Antibody variants against the DUF7674 domain-containing protein of Lactococcus lactis

Target sequence: MYYYSQAIKLLIDNFYELKEIYDDDEDYYIDLPYIFYESEFVPFIEKEIKENNINKLSSIFNFIEDLYINGDEKLKNLIGVSVIEALCLGPDFNYNMVHPYIGEVTKKEFDRMLNR

Starting Fv, numbered sequentially along each chain: VH: QVQLVESGGGVVRPGRSLRLSCAASGFTVRHFNMNWVRQAPGKGLEWVAYIRGRSGDKYYRDSVKGRFTISRDDSKNTLYLQMNSLRTEDTAVYYCARLGSGRLALIYPEDFESVWGLGTTVTVSS VL: DIVMTQSPLSLSVTPGEPASISCRSSQSLLEDDASSTLDWYLQKPGHSPQLLIYLLSNRASGVPDRFSGSGSGTEYTLKISRVEAEDVGVYYCMQTLQATITFGQGTKLEIK

The predicted pose of the binder on its target:
């Protein structure tokens, strides 16, 4: 079981690029996990989609699925609001770009946001 | 106090360039999406461009793409708008703005209040 | 771009009476379970714009509870339950669904 209080640690332990960003601005992000996910994790995902980095995208969406399955309710809310909704509202979002990588729970959340 | 102060407006001929500056105080510009919004004389508000917080991804209205460049200098806490190939239809008051829209305002309402400058006037005429 | 169309473009209201301003979008702004990406701004005479309502129905800090927003699909409404003299100005709806941001044409509210 993952807890909301672990949100930042979970992210930076899995993606070292985000750890560097966090360490550079820790005073701002330390109490703002929704902001860190939306402002840093989402652009990171969008970059990997644009570059079509299959292995990185698989790692990203496996992480997201794991948090949906094993996270507490507030951590699931964080992923829904600050990641899934933020991706869907992105200017160049195309569901087909993520569909190959998303797990079953993540797919249900995308379907809910896209009204499918 | 949270404040945005624009400068760099003026009167120029069509085809010339201007650079607008927006000095921010009371908050860190790189943490927020920052916008330029303009208002032609007697007209409504028109969004021009924004730069995304942290990542610095840039977005423009179609009519200014290729002519205008939004940028930010994090060491000076300052937003810029470089305006090239100016046209008469670019005549407006230009506002620098942190818009208060966004899902993060539902979670952190006091940290995501709207902030606007007083504007700087750009006049493009022959 | 998403086109935002306001009506009326001008409104004259007796103090103490209600007012209603409509905004229509050229495509839906709503997502399931999410607030609409629609905001309302007021520009008082001689001032910069100020946020009134964000994400359809949330009042910005310091905004009186006589202001309310609602809507769905492509139709949105700002209501003022009792207009006061300080409410004079131009009201704008604004969408932020994608990176492109668009404002309505504005609705000028005057006291009569």
């Amino acid at each position: 079981m993952y807890y909301y209080s672990q949100a930042i640690k979970l992210l930076i332990d899995n993606f070292y690029e985000l750890k560097e960003i966090y360490d550079d601005d820790e005073d701002y992000y330390i109490d703002l996990p929704y902001i860190f996910y939306e402002s840093e994790f989402v652009p990171f995902i969008e970059k990997e989609i644009k570059e079509n980095n299959i292995n990185k995208l698989s790692s990203i969406f496996n992480f997201i699925e794991d948090l949906y399955i094993n996270g507490d309710e507030k951590l699931k809310n964080l992923i829904g609001v600050s990641v899934i909704e933020a991706l869907c509202l992105g200017p160049d979002f195309n569901y087909n770009m993520v569909h190959p990588y998303i797990g079953e729970v993540t797919k249900k959340e995308f379907d809910r946001m896209l009204n499918r | 106090q949270v404040q945005l102060v624009e400068s760099g407006g003026g009167v120029v001929r069509p085809g010339r360039s201007l650079r607008l500056s927006c000095a921010a105080s009371g908050f860190t510009v790189r943490h927020f999406n920052m916008n330029w919004v303009r208002q032609a004389p007697g007209k409504g508000l028109e969004w021009v461009a924004y730069i995304r917080g942290r990542s610095g991804d840039k977005y423009y209205r179609d009519s200014v793409k290729g002519r205008f460049t939004i940028s930010r200098d994090d060491s000076k806490n300052t937003l810029y708008l470089q305006m090239n190939s100016l046209r008469t239809e670019d005549t407006a008051v230009y506002y620098c703005a942190r818009l208060g829209s966004g899902r993060l305002a539902l979670i952190y309402p006091e940290d995501f209040e709207s902030v606007w400058g007083l504007g700087t006037t750009v006049t493009v005429s022959s | 771009d998403i086109v935002m169309t306001q009506s009326p473009l001008s409104l004259s209201v007796t103090p103490g009476e209600p007012a209603s301003i409509s905004c229509r979008s050229s495509q839906s702004l709503l997502e399931d379970d999410a607030s609409s990406t629609l905001d309302w701004y007021l520009q008082k005479p001689g001032h910069s714009p100020q946020l009134l309502i964000y994400l359809l129905s949330n009042r910005a800090s310091g905004v009186p509870d006589r202001f309310s927003g609602s809507g769905s699909g492509t139709e949105y409404t700002l209501k003022i339950s009792r207009v006061e003299a300080e409410d004079v100005g131009v009201y704008y709806c604004m969408q932020t669904l994608q990176a492109t941001i668009t404002f309505g044409q504005g609705t000028k509210l005057e006291i009569k």

The structures and binding effects here all came from a structure prediction model, so they are presumably sensible estimates, but none was measured.

Variant 1 put aspartate in place of heavy-chain Arg30, which formed a salt bridge with target Asp25, and serine in place of heavy-chain His31, which hydrogen-bonded to that aspartate and touched target Tyr28. The predicted outcome was a less stable complex. No reliable pose emerged, but facing Asp25 with another acid probably caused repulsion.

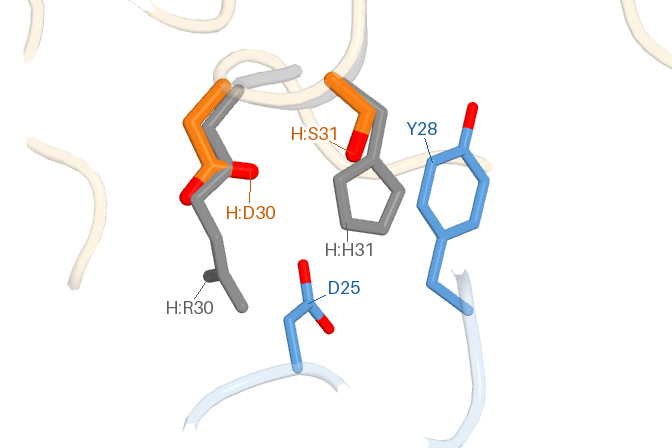
Heavy-chain Asp30 and Ser31 are overlaid near target Asp25 and Tyr28, with old side chains gray, new ones orange and target residues blue. Dashes in these pictures mark polar contacts in a single prediction; some don't hold up in repeat predictions, and the text doesn't count them.

Variant 2 had histidine in place of heavy-chain Arg52, which paired with target Glu46, and methionine in place of heavy-chain Arg54, which paired with target Asp25 and Glu40 and touched Tyr29. The prediction classed it as affinity-reducing. Its placement was uncertain, though removing positive charge opposite an acidic surface was a plausible cause.

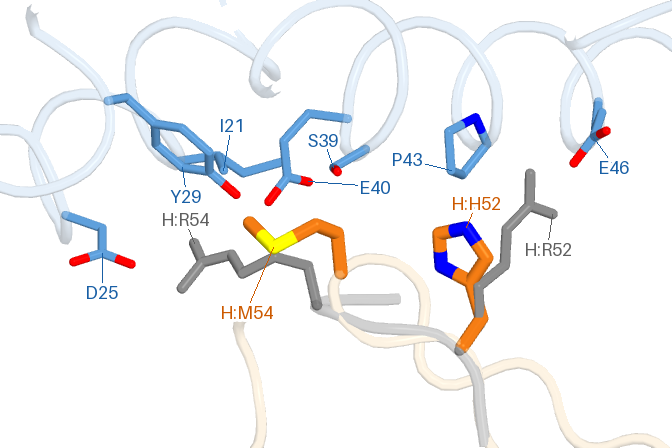
Heavy-chain His52 and Met54 are overlaid near target Asp25, Glu40 and Glu46.

Variant 3 placed tryptophan at heavy-chain His31, beside target Asp25 and Tyr28, and leucine at heavy-chain Arg54, the partner of target Asp25 and Glu40. With these introduced, predicted affinity was compromised. The contacts could not be assigned, but neither replacement could form salt bridges, which may have mattered.

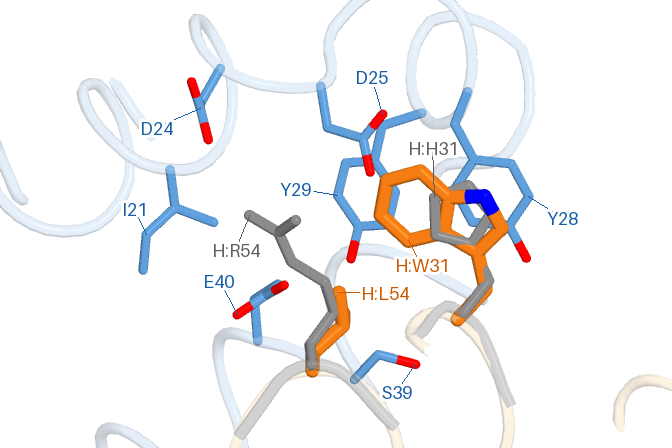
Heavy-chain Trp31 and Leu54 are overlaid near target Asp25, Tyr28 and Glu40.

Variant 4 put leucine in place of both light-chain Asp33 and Ser36, CDR-L1 residues with no consistent target contact. The modelled complex was greatly stabilized, and this became the current lead. Both leucines rested against target Leu89, and light-chain Leu36 also met target Glu85. Heavy-chain Arg103 stopped packing against that glutamate, and light-chain Thr37 left target Leu89. Covering an exposed hydrophobic patch probably outweighed those losses, though neither leucine was tested alone.

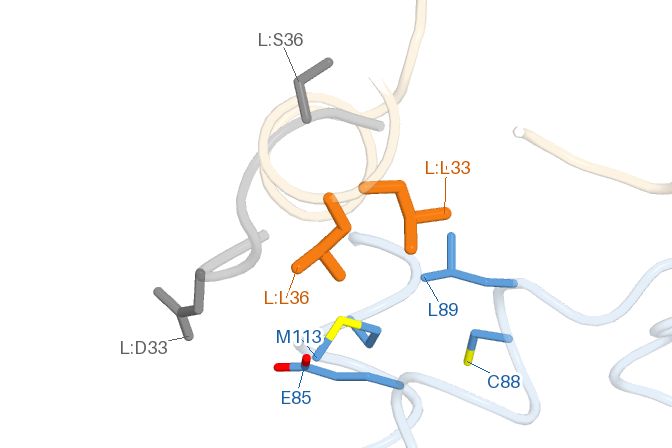
Light-chain Leu33 and Leu36 appear with target Glu85, Cys88, Leu89 and Met113.

Variant 5 had histidine in place of heavy-chain Arg52, the partner of target Glu46, and isoleucine in place of light-chain Leu33, which covered target Leu89. It was predicted to be strongly affinity-reducing, and gave no dependable pose. Lost charge or an awkward fit of the beta-branched isoleucine could have been responsible.

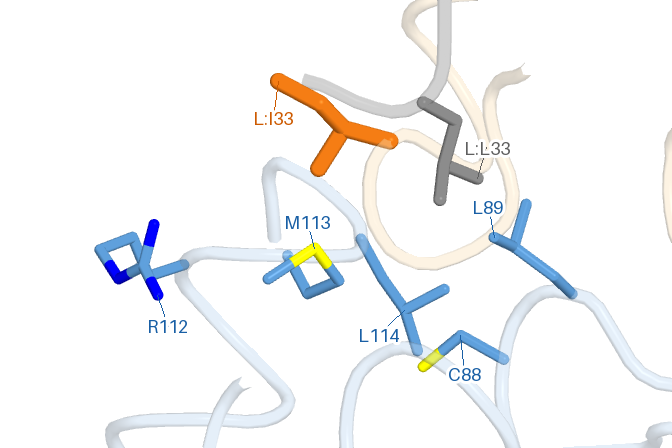
Light-chain Ile33 is overlaid near target Cys88, Leu89 and Met113.

Variant 6 put valine in place of heavy-chain Tyr108, which lay against target Leu32, Tyr34 and Ile35 and hydrogen-bonded to the Tyr34 backbone. It also put asparagine in place of light-chain Leu33, over target Leu89. Expected affinity was severely compromised. The pose was unresolved, but smaller or more polar side chains presumably covered these hydrophobic patches poorly.

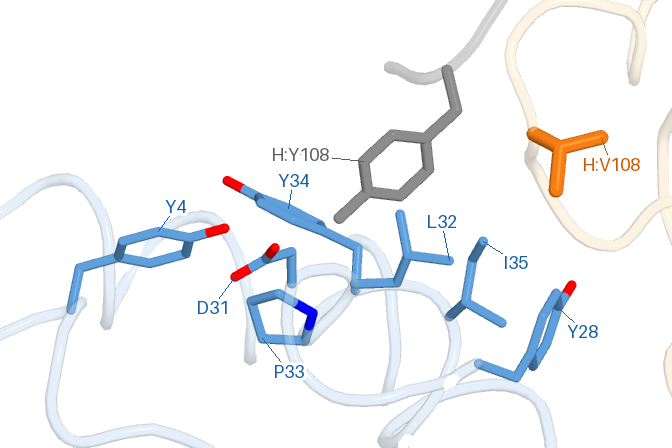
Heavy-chain Val108 is overlaid near target Leu32, Tyr34 and Ile35.

Variant 7 had tryptophan in place of heavy-chain His31, next to target Asp25 and Tyr28, and methionine in place of light-chain Ala99, against target Pro91. The computed outcome was a much less stable complex. Both residues grew, suggesting crowding, but there was no trustworthy pose to confirm it.

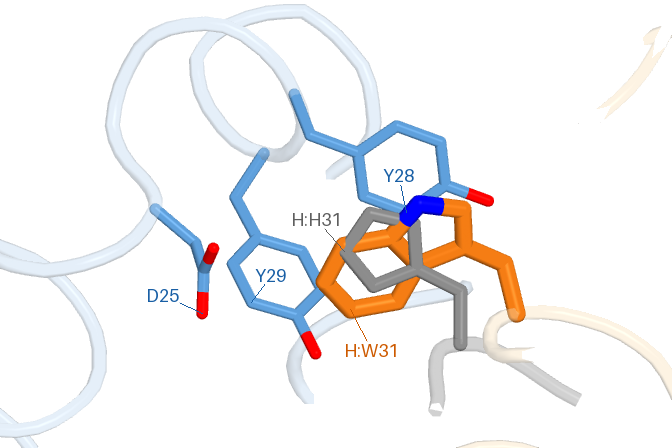
Heavy-chain Trp31 appears with target Asp25, Tyr28 and Tyr29.

Variant 8 put phenylalanine in place of heavy-chain Arg54, which now touched target Ile21 and paired with Asp24, Asp25 and Glu40. It also put valine in place of light-chain Leu30, against target Leu114. The prediction rated it strongly affinity-reducing. The phenylalanine met target Tyr28, Tyr29 and Ser39, and the valine met target Leu114 and Asn115. Aromatic packing seemed a poor trade for the salt bridges.

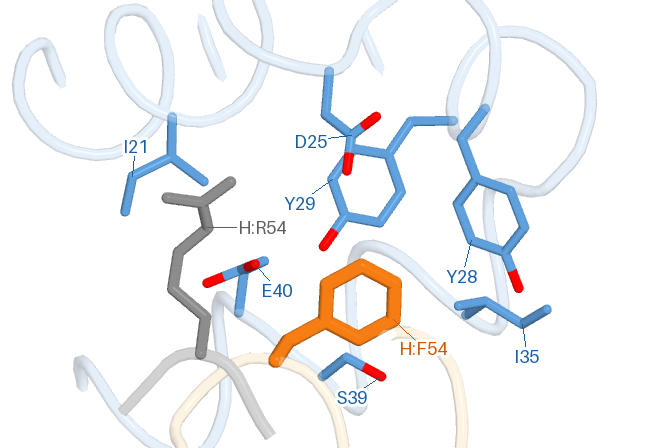
Heavy-chain Phe54 appears with target Tyr28, Tyr29, Ser39 and Glu40.

Variant 9 carried one mutation, tyrosine in place of heavy-chain Arg30, the partner of target Asp25. Once it was introduced, predicted affinity fell. The tyrosine only grazed that aspartate, and the lost salt bridge apparently outweighed new packing and hydrogen bonding between heavy-chain Arg54 and target Tyr29.

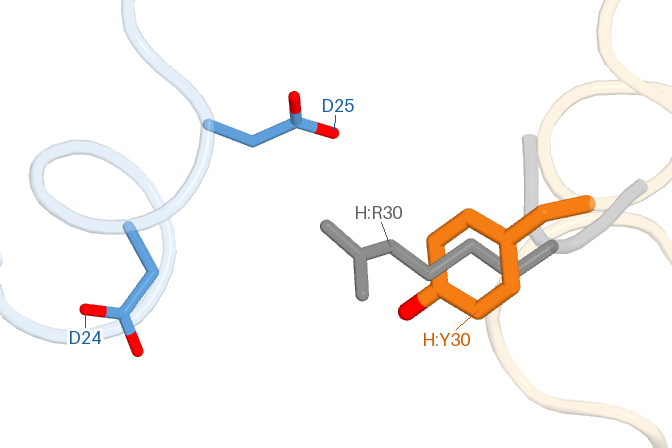
Heavy-chain Tyr30 appears with target Asp24 and Asp25.

Variant 10 had valine in place of both heavy-chain His31, beside target Asp25 and Tyr28, and heavy-chain Arg54, among target Ile21, Asp24, Asp25 and Glu40. The modelled complex was destabilized. Heavy-chain Val31 touched target Tyr28 and made a backbone hydrogen bond to target Ser39, while heavy-chain Val54 met target Ser39, Glu40 and Pro43. Heavy-chain Arg30 and Arg103 gained salt bridges to target Glu40 and Glu38 respectively, but seemingly could not replace the lost polar contacts.

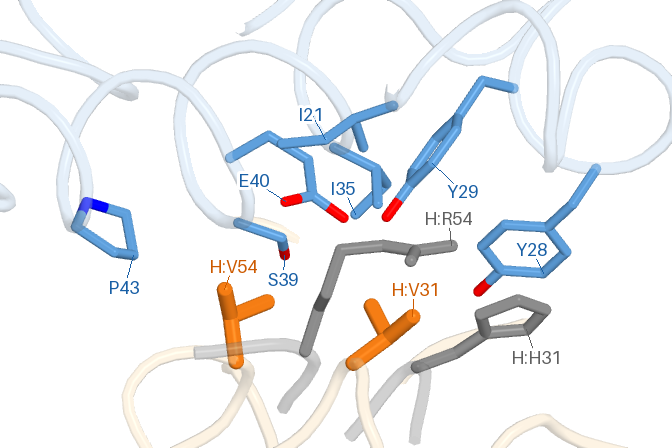
Heavy-chain Val31 and Val54 appear with target Tyr28, Ser39, Glu40 and Pro43.

Variant 11 put proline in place of light-chain Leu30, which touched target Leu114. It was predicted to be affinity-enhancing and became the current lead. Proline contacted target Leu114 and Asn115, light-chain Leu33 reached target Cys88, and light-chain Gln98 gained a backbone hydrogen bond with target Leu89. Proline restricts the backbone and may have held CDR-L1 in a better-fitting shape.

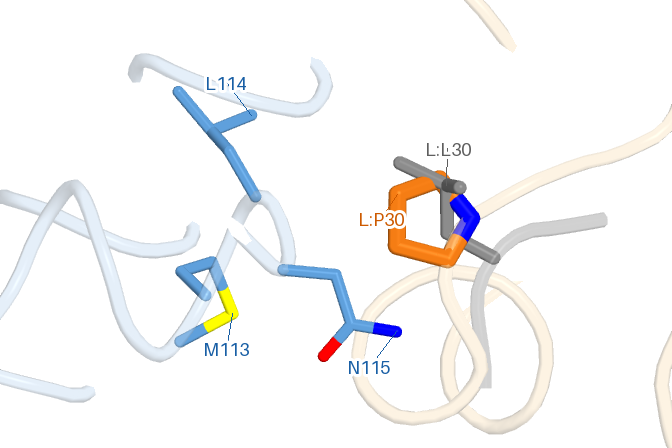
Light-chain Pro30 appears with target Met113, Leu114 and Asn115.

Variant 12 had leucine in place of heavy-chain Asp111, which made no lasting target contact, and glycine in place of light-chain Ala99, which brushed target Pro91. Together they improved predicted affinity, and both joined the current lead. The leucine settled against target Leu32, while the glycine had no regular contact. Extending the hydrophobic face of CDR-H3 was a likely reason, although the two effects were not separated.

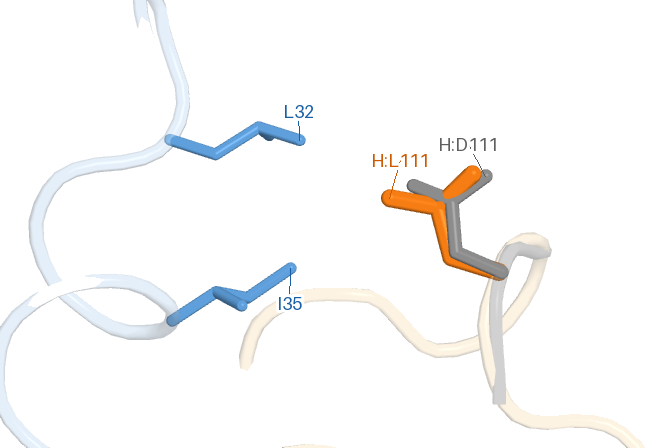
Heavy-chain Leu111 appears with target Leu32 and Ile35.

Variant 13 put histidine in place of heavy-chain Arg52, paired with target Glu46, and arginine in place of light-chain Leu36, against target Glu85 and Leu89. The predicted outcome was a far less stable complex. The new arginine kept both contacts and formed a salt bridge with Glu85, but the histidine merely skimmed target Ser39 and Pro43, and nearby CDR-H2 packing loosened. The new ion pair probably could not compensate.

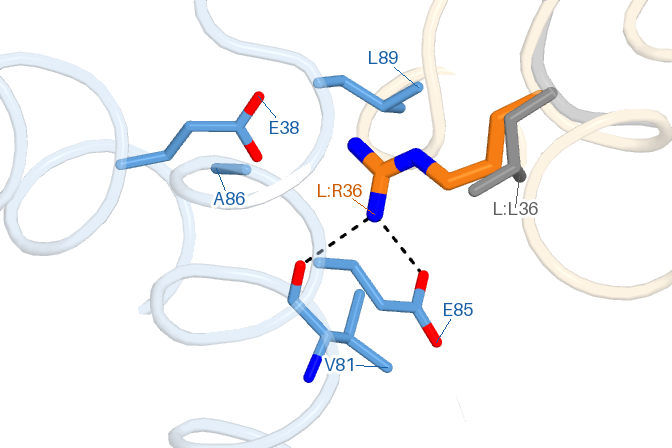
Light-chain Arg36 appears with target Glu85 and Leu89.

Variant 14 changed the same contacts, with glutamate in place of heavy-chain Arg52 and valine in place of light-chain Leu36. The calculation marked it as strongly affinity-reducing. The glutamate found no stable partner, the valine scarcely reached target Glu85, and heavy-chain Arg54 lost target Ile21 and Asp24. Repulsion from target Glu46 and poorer coverage of target Leu89 may both have contributed.

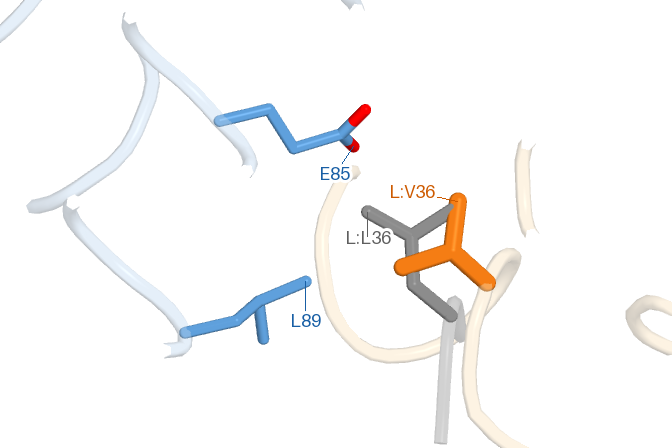
Light-chain Val36 appears with target Glu85 and Leu89.

Variant 15 had isoleucine in place of heavy-chain Arg103, which touched target Val81 and paired with Glu85, and phenylalanine in place of heavy-chain Leu104, against target Tyr34, Ile35 and Glu38. Expected affinity was badly compromised. Both positions kept their packing partners, pointing to the missing salt bridge, though the larger ring may also have fitted poorly.

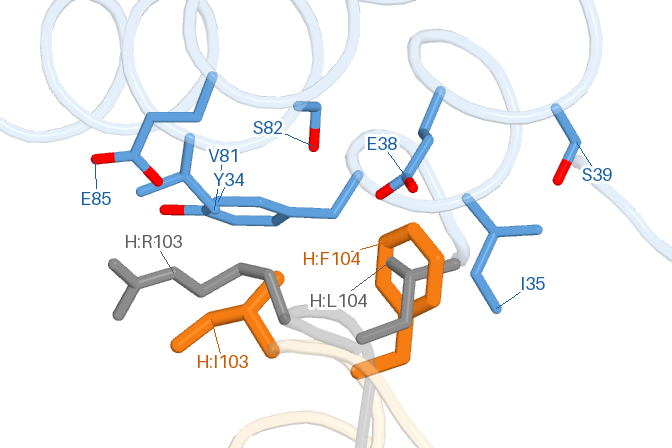
Heavy-chain Ile103 and Phe104 appear with target Tyr34, Glu38, Val81 and Glu85.

Variant 16 put histidine in place of heavy-chain Arg52, paired with target Glu46, and methionine in place of light-chain Gln98, which lightly touched target Leu89, Gly90 and Pro91. The modelled complex was greatly destabilized. The methionine stayed peripheral, the histidine only brushed target Pro43, and heavy-chain Ser55 lost its packing there. The broken salt bridge was the likelier cause.

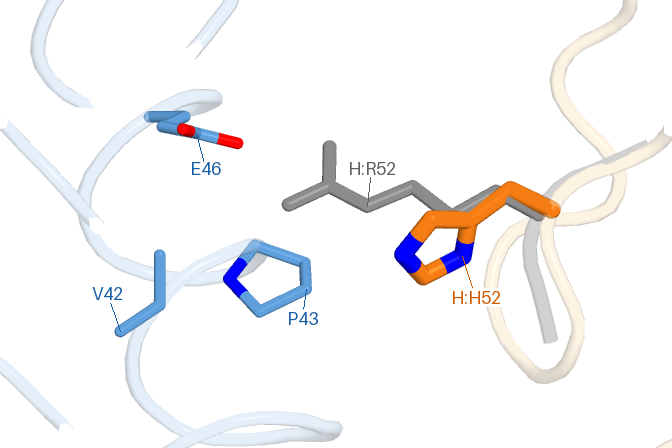
Heavy-chain His52 appears with target Val42, Pro43 and Glu46.

Variant 17 had tyrosine in place of heavy-chain Leu104, against target Tyr34, Ile35 and Glu38, and glutamate in place of heavy-chain Ile107, against target Tyr34. It was predicted to be affinity-reducing. Those contacts persisted and the glutamate paired with target Lys74, but heavy-chain Phe112 lost target Ile35. Added bulk and polarity probably disturbed this hydrophobic cluster.

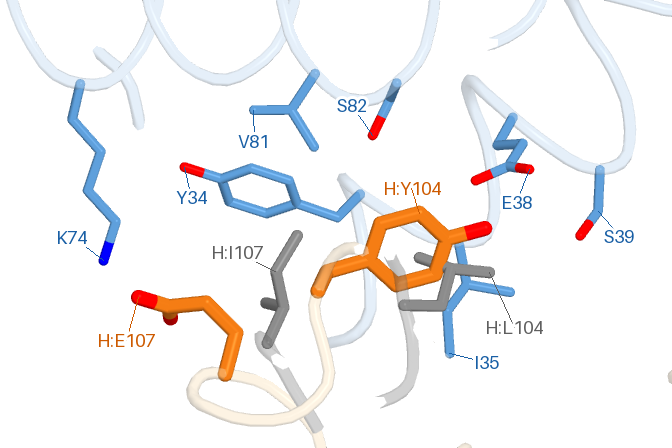
Heavy-chain Tyr104 and Glu107 appear with target Tyr34, Ile35 and Lys74.

The best design overall was variant 12, predicted to bind far better than the start, with a confidently modelled interface. It carried heavy-chain Leu111 and light-chain Pro30, Leu33, Leu36 and Gly99.

Its sequence: VH: QVQLVESGGGVVRPGRSLRLSCAASGFTVRHFNMNWVRQAPGKGLEWVAYIRGRSGDKYYRDSVKGRFTISRDDSKNTLYLQMNSLRTEDTAVYYCARLGSGRLALIYPELFESVWGLGTTVTVSS VL: DIVMTQSPLSLSVTPGEPASISCRSSQSLPEDLASLTLDWYLQKPGHSPQLLIYLLSNRASGVPDRFSGSGSGTEYTLKISRVEAEDVGVYYCMQTLQGTITFGQGTKLEIK

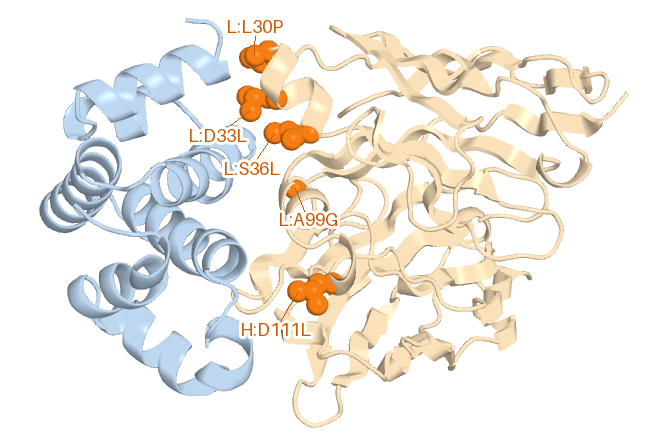
The whole complex shows the target in pale blue and the binder in pale orange, with side chains that differ from the start as orange spheres.

The predictions favored positive charge opposite the target's acids: heavy-chain Arg30 for target Asp25, heavy-chain Arg52 for target Glu46, heavy-chain Arg54 for target Asp24, Asp25 and Glu40, and heavy-chain Arg103 for target Glu85. Every variant that removed one fared worse, although only Arg30 was changed alone. Variants replacing the hydrogen-bonding heavy-chain His31 also fell behind.

They also favored hydrophobic cover on two patches. Heavy-chain Leu104, Ile107, Tyr108, Leu111 and Phe112 covered target Leu32, Tyr34 and Ile35. Light-chain Leu33 and Leu36 covered the area around target Leu89, with light-chain Pro30 beside target Leu114. The modelled advice was to place leucines where idle polar residues border these patches, and to avoid trading salt bridges for packing or, more tentatively, adding charge or larger rings to positions already well packed.